# An antibody Fv against a YCII-related protein

The target is a YCII-related domain-containing protein from Bacteroidota. Its binding site is mostly helical, with basic side chains lying among polar and nonpolar ones.

Target sequence: MNYYILDYITSDNYLEERVKYRKEHLNHATEYFNEGYLILGGAIDSANEAVLVFKADSDKIVKAFAENDPYVKNGLIKSWLVKKWNVVIGD

Starting Fv: VH: EVQLVQSGAEVKKPGSSVKVSCKASGGTTKIYADSWVRQAPGQGLEWMGVILSGIRRLNYAQKFQGRVTITADESTSTAYMELSSLRSEDTAVYYCARQIFSDDVDQSYYWGQGTLVTVSS VL: NFMLTQPHSVSESPGKTVTISCTRSSGKINYYEVQWYQQRPGSAPTTVIYENDKRPSGVPDRFSGSIDSSSNSASLTISGLKTEDEADYYCQSQDFDLFHYVFGGGTKLTVL

Here is the predicted structure of the unmutated complex.
């Protein structure tokens, strides 16, 4: 069981446009949260970046999350990247 | 449909504490935020704080920082708000309200019935 | 931190239309979602509008919500006013990133 960071770089119009897709995005996130994959998610600073933390056996489920995320599919995310996180300190 | 049922009315002395419970039933979402809101007699709604599901992230209104403690027990679907060092001006109806972030319900915001807390000597 | 400003009171005759404003003091109204609550005397608030313009099941379609970016405000509009609409109305919004919630001061609607 590994930890992964999904890093989103938001588009210039993200704050304005996310209102249209926020419900669908949160439903998408809720499905992965209920299955135990998504454990943390939130915006960085002024929401120019967002970070989602996953617990999974591989990065495949994390990439599937991003590829099917309404925010990604509707152009609210300029770029995304999955990083393996070698956690040393946590709960 | 989500329903929120709060604990009964309380009469308290100044300097004591009160703990109000809010039990949720219905709905299946695991992503929600439980706010506590009070209303003094003849006054408007005053937000006190919020607890987010899962990691139990908290945020308190500055006015109540240091006197309010919000907790949740997800195994019993119950949220709690404790207000300490009570004063007469804390006499109010205390509400819990749940914001739901998914599409599995008709509305995204539900209110408990309210709990009257009277602080008198 | 921001405030939501509402008129203290509004009144109108049965059958007419009333609009209650809710002006955001800082940040853009269209970046956030606005809810509207109705509170009758002695009762808990109930939701009449959520996510800016959506009605819960059982709320009549004569209740509508809107956002105006140019005035940085939200509005609750009630058409075909009935005496049962006489209540206090509160707008509410939040900053989802900071989980900070703000209520407007409330508006007493009188149906004359």
């Amino acid at each position: 069981m590994n930890y992964y960071i999904l890093d989103y770089i938001t588009s210039d119009n993200y704050l304005e446009e996310r209102v249209k897709y926020r419900k669908e995005h949160l439903n998408h996130a809720t499905e992965y949260f209920n299955e135990g994959y998504l454990i943390l998610g939130g915006a960085i600073d002024s929401a120019n970046e967002a970070v989602l933390v996953f617990k999974a056996d591989s990065d495949k489920i994390v990439k599937a999350f991003a590829e099917n995320d309404p925010y990604v599919k509707n152009g609210l995310i300029k770029s995304w990247l999955v990083k393996k996180w070698n956690v040393v300190i946590g709960d | 449909e989500v329903q929120l049922v709060q604990s009964g009315a309380e009469v308290k002395k100044p300097g004591s504490s009160v703990k109000v419970s809010c039990k949720a039933s219905g709905g299946t979402t695991k992503i929600y935020a439980d706010s506590w809101v009070r209303q003094a007699p003849g006054q408007g709604l005053e937000w006190m704080g919020v607890i987010l599901s899962g990691i139990r992230r908290l945020n308190y209104a500055q006015k109540f920082q240091g006197r309010v403690t919000i907790t949740a027990d997800e195994s019993t679907s119950t949220a709690y708000m404790e207000l300490s060092s009570l004063r007469s001006e804390d006499t109010a109806v205390y509400y819990c309200a749940r914001q739901i972030f998914s599409d599995d319900v008709d509305q995204s915001y539900y209110w408990g019935q309210g709990t009257l807390v009277t602080v008198s000597s | 931190n921001f405030m939501l400003t509402q008129p203290h009171s509004v009144s109108e005759s049965p059958g007419k239309t009333v609009t209650i404003s809710c002006t955001r003091s800082s940040g853009k109204i269209n970046y956030y979602e606005v809810q509207w609550y109705q509170q009758r005397p002695g009762s808990a608030p109930t939701t009449v509008i959520y996510e800016n313009d959506k009605r819960p099941s059982g709320v009549p379609d004569r209740f509508s919500g809107s956002i105006d970016s140019s005035s940085n405000s939200a509005s609750l509009t009630i058409s075909g006013l009935k005496t049962e609409d006489e209540a206090d109305y509160y707008c509410q919004s939040q900053d989802f990133d900071l989980f900070h919630y703000v209520f407007g001061g409330g508006t007493k609607l009188t149906v004359l």

All structures and changes in binding described here are predicted, not measured. Binder residues carry H: for the heavy chain or L: for the light chain, and target residues have no prefix. Numbering runs sequentially along each chain instead of following an antibody scheme. Each variant is compared with the reference, the best design so far, which is initially the starting Fv.

## Trial 1: L:F96G

L:F96, in CDR-L3, rests against R22 and is changed to glycine. In predicted binding, the advantage goes to the reference. The variant cannot be placed reliably on the target. Glycine removes the ring and loosens the backbone, and either could contribute.

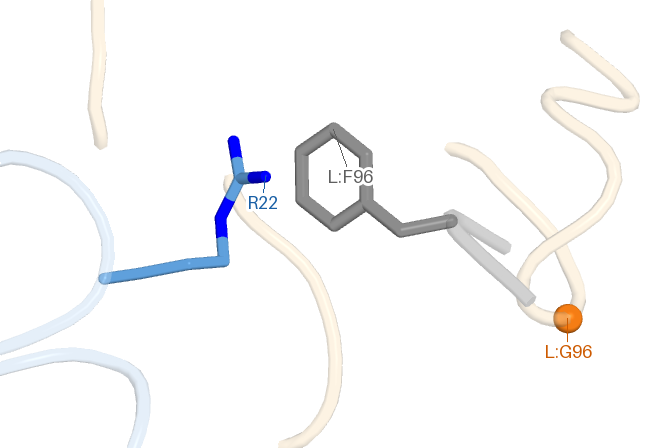
L:F96G near target R22, overlaid on the earlier pose, with the old side chain gray, the new one orange and target residues blue. Only one of the repeated predictions is pictured each time, with dashes for its possible hydrogen bonds; the description keeps to bonds found in a majority of the models.

## Trial 2: L:Y31A

L:Y31, in CDR-L1, lies against L15 and E16. Changing it to alanine is predicted to make the binder far less sticky toward the target. No dependable pose emerges, but a methyl group probably cannot cover the surface that the ring does.

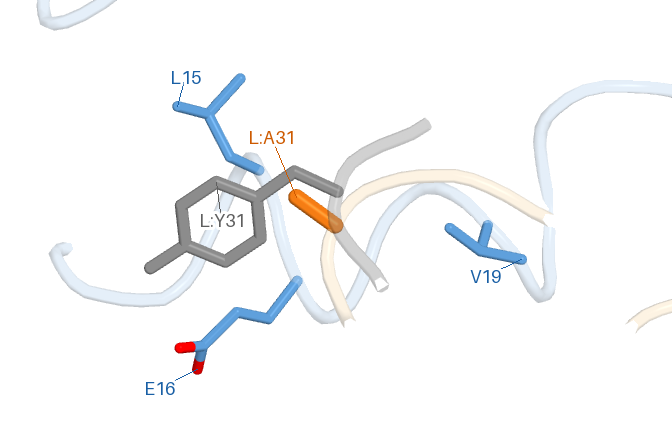
L:Y31A with target L15, E16 and V19.

## Trial 3: L:D97F

L:D97, in CDR-L3, forms a salt bridge with R18 and touches A43. In the model, phenylalanine here appears to leave the Fv much worse at binding. Its contacts are uncertain. A likely cause is that a bulky, neutral ring cannot pair with the arginine's charge.

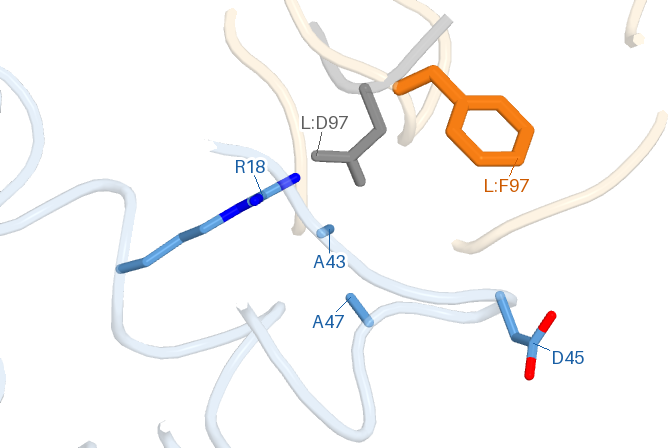
L:D97F with target R18, A43, D45 and A47.

## Trial 4: L:E51Q

L:E51, in CDR-L2, makes a salt bridge with K23 and is changed to glutamine. The computed outcome for target engagement is a large loss, with no trustworthy pose. Because glutamine keeps nearly the same shape, the missing negative charge is the probable reason.

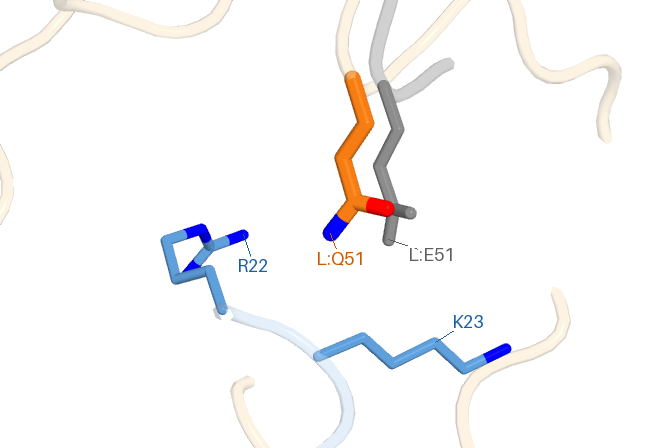
L:E51Q with target R22 and K23.

## Trial 5: L:D97I

Isoleucine replaces L:D97, the partner of R18 and neighbor of A43. Predicted affinity declines sharply, and the binding geometry is unresolved. A smaller hydrophobic residue thus fails as phenylalanine does, suggesting that the trouble goes beyond the bulk of a ring.

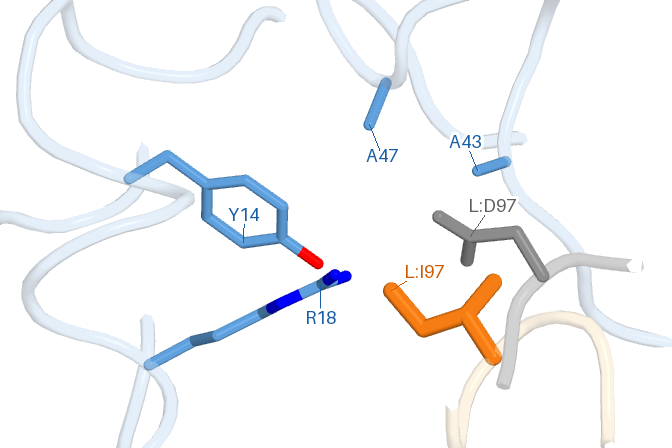
L:D97I with target Y14, R18, A43 and A47.

## Trial 6: L:Y31V

Valine replaces the L:Y31 ring that meets L15 and E16. The variant is expected to be a poorer binder than the reference, though the loss is milder than with alanine. Its placement is uncertain, but valine may preserve some of the nonpolar contact.

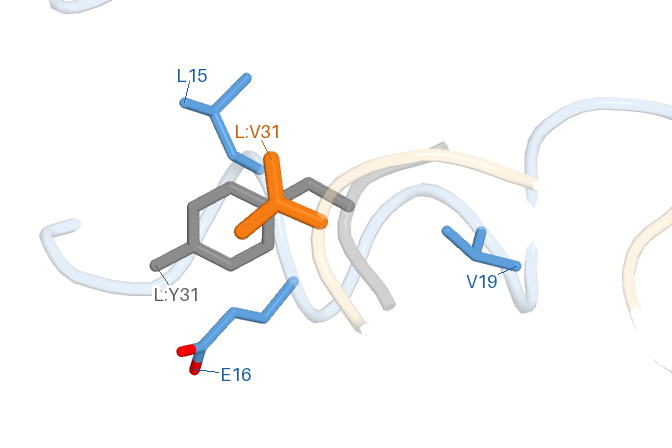
L:Y31V with target L15, E16 and V19.

## Trial 7: L:D97E

This change lengthens L:D97, beside R18 and A43, by one methylene while keeping its charge. The binding prediction favors the reference and offers no reliable pose. Glutamate costs less than either hydrophobic replacement, so both charge and reach probably matter.

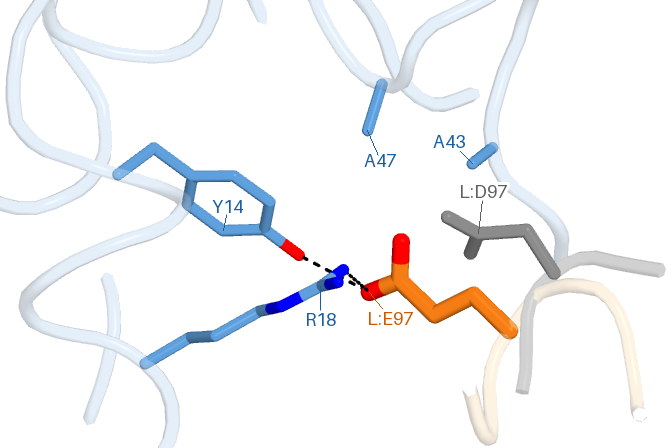
L:D97E with target Y14, R18, A43 and A47.

## Trial 8: H:I31T + H:I55F

H:I31, in CDR-H1, touches T30 and F33, while H:I55, in CDR-H2, touches L40. Changing them to threonine and phenylalanine, respectively, makes the modelled binder much stickier. Both changes enter the reference.

The pose shifts. H:T31 hydrogen-bonds to N27 and T30, including a backbone bond with N27, and H:F55 lies across A29, T30 and F33. In CDR-H3, H:F101 gains contact with K23 and a backbone hydrogen bond with N27. L:F96 moves from R22 to L15, and L:D97 leaves R18 and A43. A better fit along the helix may explain the gain, but this trial cannot divide the credit between the changes.

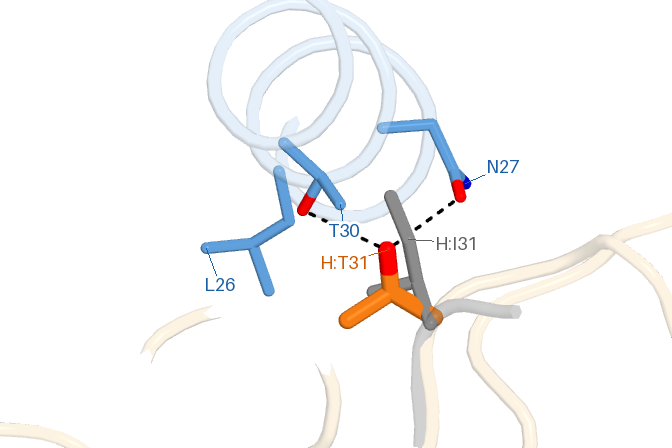
H:I31T with target L26, N27 and T30, the old binder overlaid on the new pose.

## Trial 9: H:F55M

Methionine replaces the H:F55 ring covering A29, T30 and F33. The modelled Fv appears worse at binding. Methionine holds no stable contact with the target, and other contacts rearrange: H:S102 and L:E51 add contacts with K23, while L:F96 leaves L15, R18 and S46 for R22. A flexible chain seems a poor substitute for a flat ring on this patch.

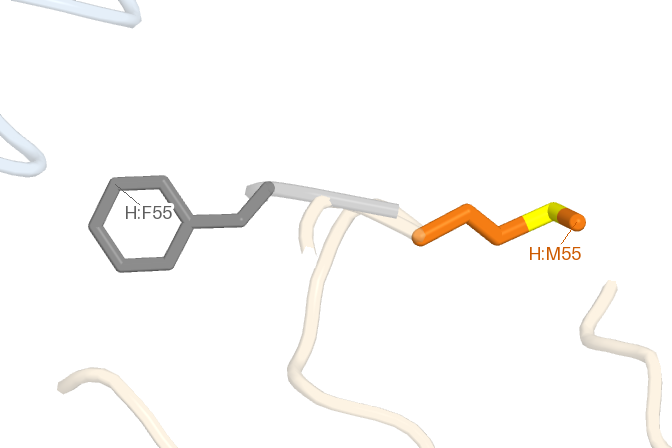
H:F55M, the old binder overlaid on the new pose, with no target residue close enough to draw.

## Trial 10: L:Y31F + L:F99L

L:Y31, against L15 and E16, gives up its hydroxyl, while L:F99, a CDR-L3 residue against R22 and L26, becomes leucine. The predicted result is a large loss of engagement, and the pose is unresolved. Both changes look conservative, and either or both could be responsible.

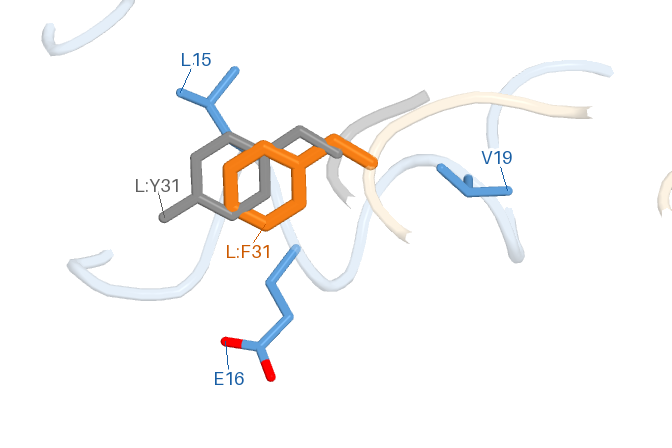
L:Y31F with target L15, E16 and V19.

## Trial 11: L:Y32E

L:Y32, in CDR-L1, only grazes R18 and V19. With glutamate in its place, predicted affinity improves, and the variant becomes the reference.

L:E32 forms a salt bridge with R22, and L:D97 regains its bridge with R18. L:F96 exchanges its contacts with L15, R18 and S46 for R22 and L26. The likely benefit is that a little-used ring gives way to an acid that complements this basic surface.

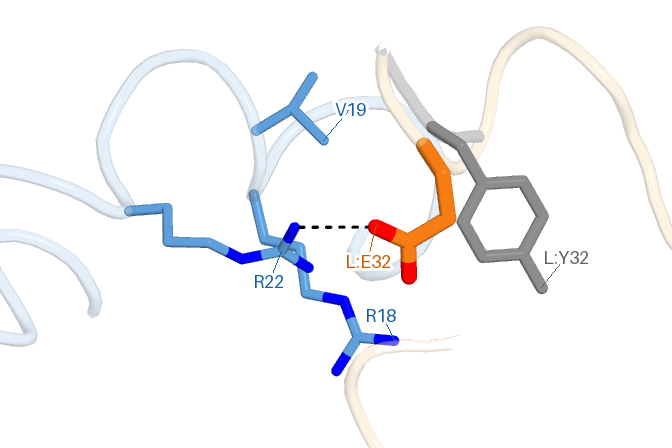
L:Y32E with target R18, V19 and R22.

## Trial 12: H:F101E

H:F101 lies against K23 and L26 and makes a backbone hydrogen bond with N27. Its glutamate variant is predicted to bind more poorly than the reference. Of those contacts, only L26 remains. Despite the basic residues nearby, this position seems to need a broad nonpolar surface more than a charge.

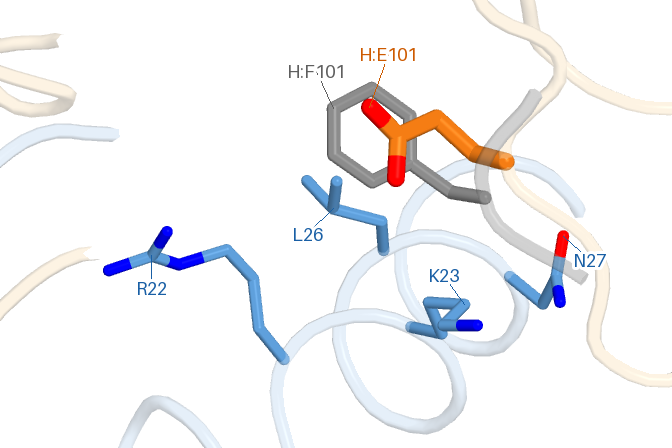
H:F101E with target R22, K23, L26 and N27.

## Trial 13: H:T31I

H:T31, which touches L26 and hydrogen-bonds to N27 and T30, returns to isoleucine. In computed binding the comparison is a tie, and the reference keeps threonine.

Isoleucine only brushes N27 and T30. H:K30 also loses contact with N27, and H:F101 with K23, so the contacts alone do not explain the tie. Threonine's hydrogen bonds may merely repay the cost of shedding water. The result points to H:I55F as the main contributor in trial 8.

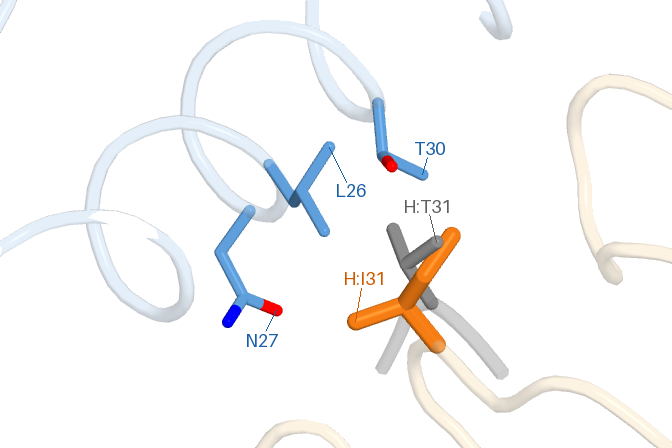
H:T31I with target L26, N27 and T30.

## Trial 14: H:G54P

H:G54, in CDR-H2, scarcely reaches F33. Proline here is predicted to make the binder stickier, and the change is carried forward. Its ring sits against T30 and F33, next to H:F55. It probably extends the nonpolar contact and may also stiffen the loop in a suitable shape.

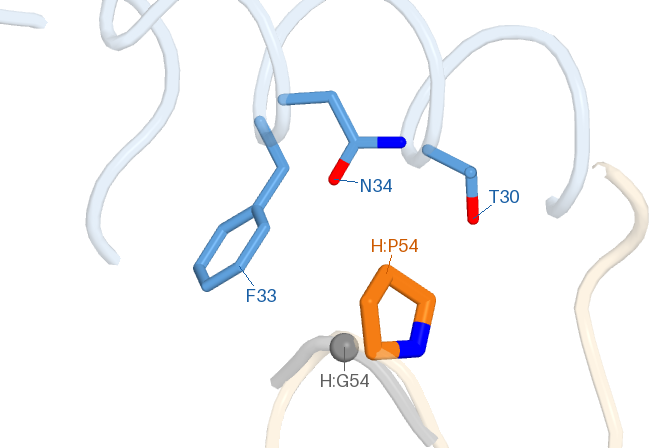
H:G54P with target T30, F33 and N34.

## Trial 15: H:K30R + H:F55I

H:K30, a CDR-H1 residue touching N27, becomes arginine, while H:F55, over A29, T30 and F33, returns to isoleucine. In the model, the pair appears to weaken binding.

Arginine still touches N27, but isoleucine reaches only F33. H:T31 no longer rests on L26, nor H:P54 on F33. Reduced coverage by CDR-H2 is a plausible cause, although an effect of the arginine cannot be excluded.

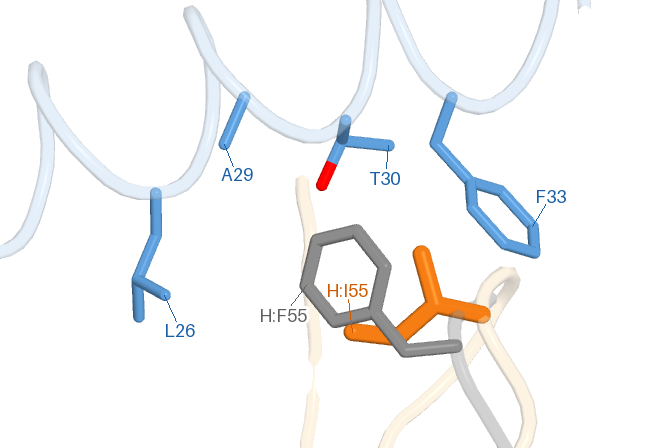
H:F55I with target L26, A29, T30 and F33.

## Trial 16: H:F101R

Arginine replaces H:F101, which contacts K23, L26 and N27. The computed outcome is a loss of engagement.

The new side chain keeps L26 but brings a positive charge close to R22. H:K30 loses N27, and H:T31 loses backbone hydrogen bonds with L26 and N27. A new hydrogen bond from H:S108 to K23 and a salt bridge from L:E32 to R18 do not appear to compensate. Repulsion may contribute, but since glutamate also loses here, the missing ring is the likelier common cause.

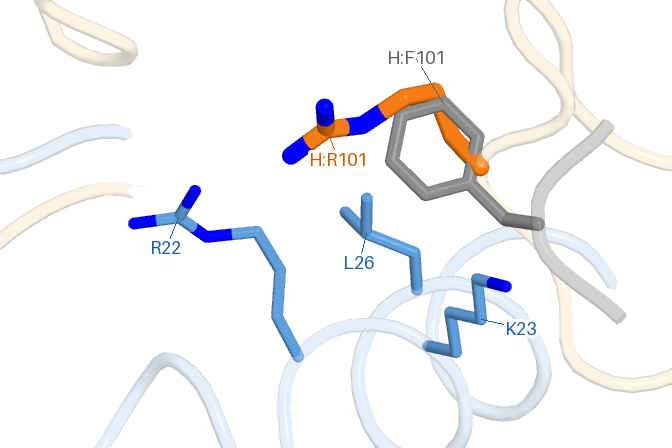
H:F101R with target R22, K23 and L26.

## Trial 17: L:Y31A + L:D97K

L:Y31, against L15 and E16, becomes alanine, and L:D97, paired with R18, becomes lysine. Predicted affinity falls steeply, leaving no credible pose. Lysine could repel R18, but L:Y31A alone causes a large loss in the starting Fv, so the share owed to the charge reversal is unknown.

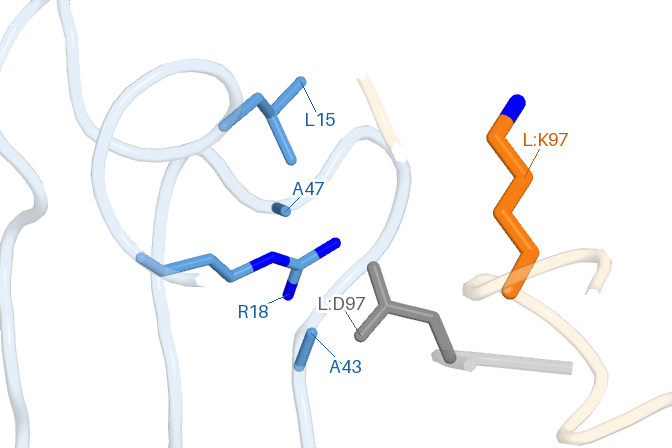
L:D97K overlaid on the earlier pose, with target L15, R18, A43 and A47.

## Trial 18: H:P54A + H:F55I

H:P54 and H:F55, which together cover A29, T30 and F33, become alanine and isoleucine. The variant is expected to bind less well than the reference. Alanine only skims T30, F33 and N34, isoleucine keeps just F33, and H:T31 loses its hydrogen bond to the L26 backbone. Thinner packing probably explains the loss, though the two changes are not separated.

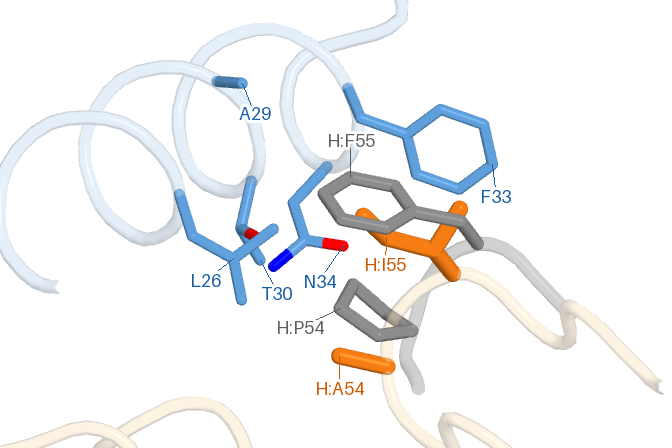
H:P54A + H:F55I with target L26, A29, T30, F33 and N34.

## The highest-ranked design: H:I31T + H:G54P + H:I55F + L:Y32E

The reference set in trial 14 leads the series. It has a confidently modelled interface and is predicted to bind far better than the starting Fv.

Final Fv: VH: EVQLVQSGAEVKKPGSSVKVSCKASGGTTKTYADSWVRQAPGQGLEWMGVILSPFRRLNYAQKFQGRVTITADESTSTAYMELSSLRSEDTAVYYCARQIFSDDVDQSYYWGQGTLVTVSS VL: NFMLTQPHSVSESPGKTVTISCTRSSGKINYEEVQWYQQRPGSAPTTVIYENDKRPSGVPDRFSGSIDSSSNSASLTISGLKTEDEADYYCQSQDFDLFHYVFGGGTKLTVL

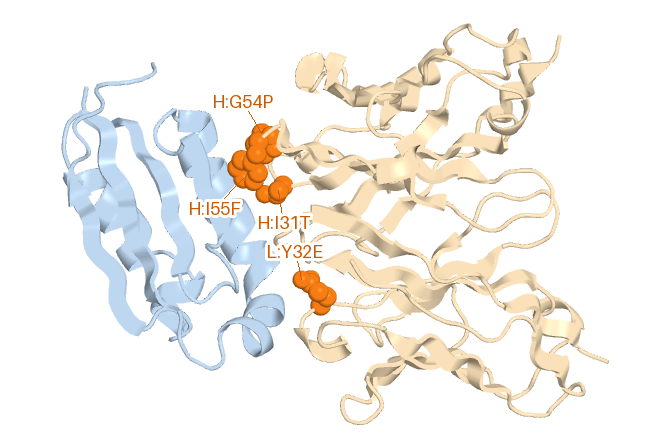
The whole final complex, with the target pale blue, the binder pale orange and side chains that differ from the start as orange spheres.

## What this target wants from a binder

The predictions favor acids opposite the target's basic residues: L:D97 at R18, L:E32 at R22 and L:E51 at K23. H:D103 also pairs with K23, although no trial tests it. Aspartate suits L:97 better than the longer glutamate.

They also favor rings along the helical surface: L:Y31 on L15 and E16, L:F96 on R22 and L26, H:F101 on K23 and L26, and H:P54 with H:F55 over A29, T30 and F33. H:31 is more permissive, accepting threonine or isoleucine about equally.

The changes to avoid, by these predictions, are removing the charge at L:51 or L:97, trading the interface rings for smaller or more flexible side chains, combining L:Y31F with L:F99L, and putting either charge at H:101. An added acid is favored where it replaces a marginal contact and reaches a basic partner, as at L:32, but not where it displaces a well-seated ring.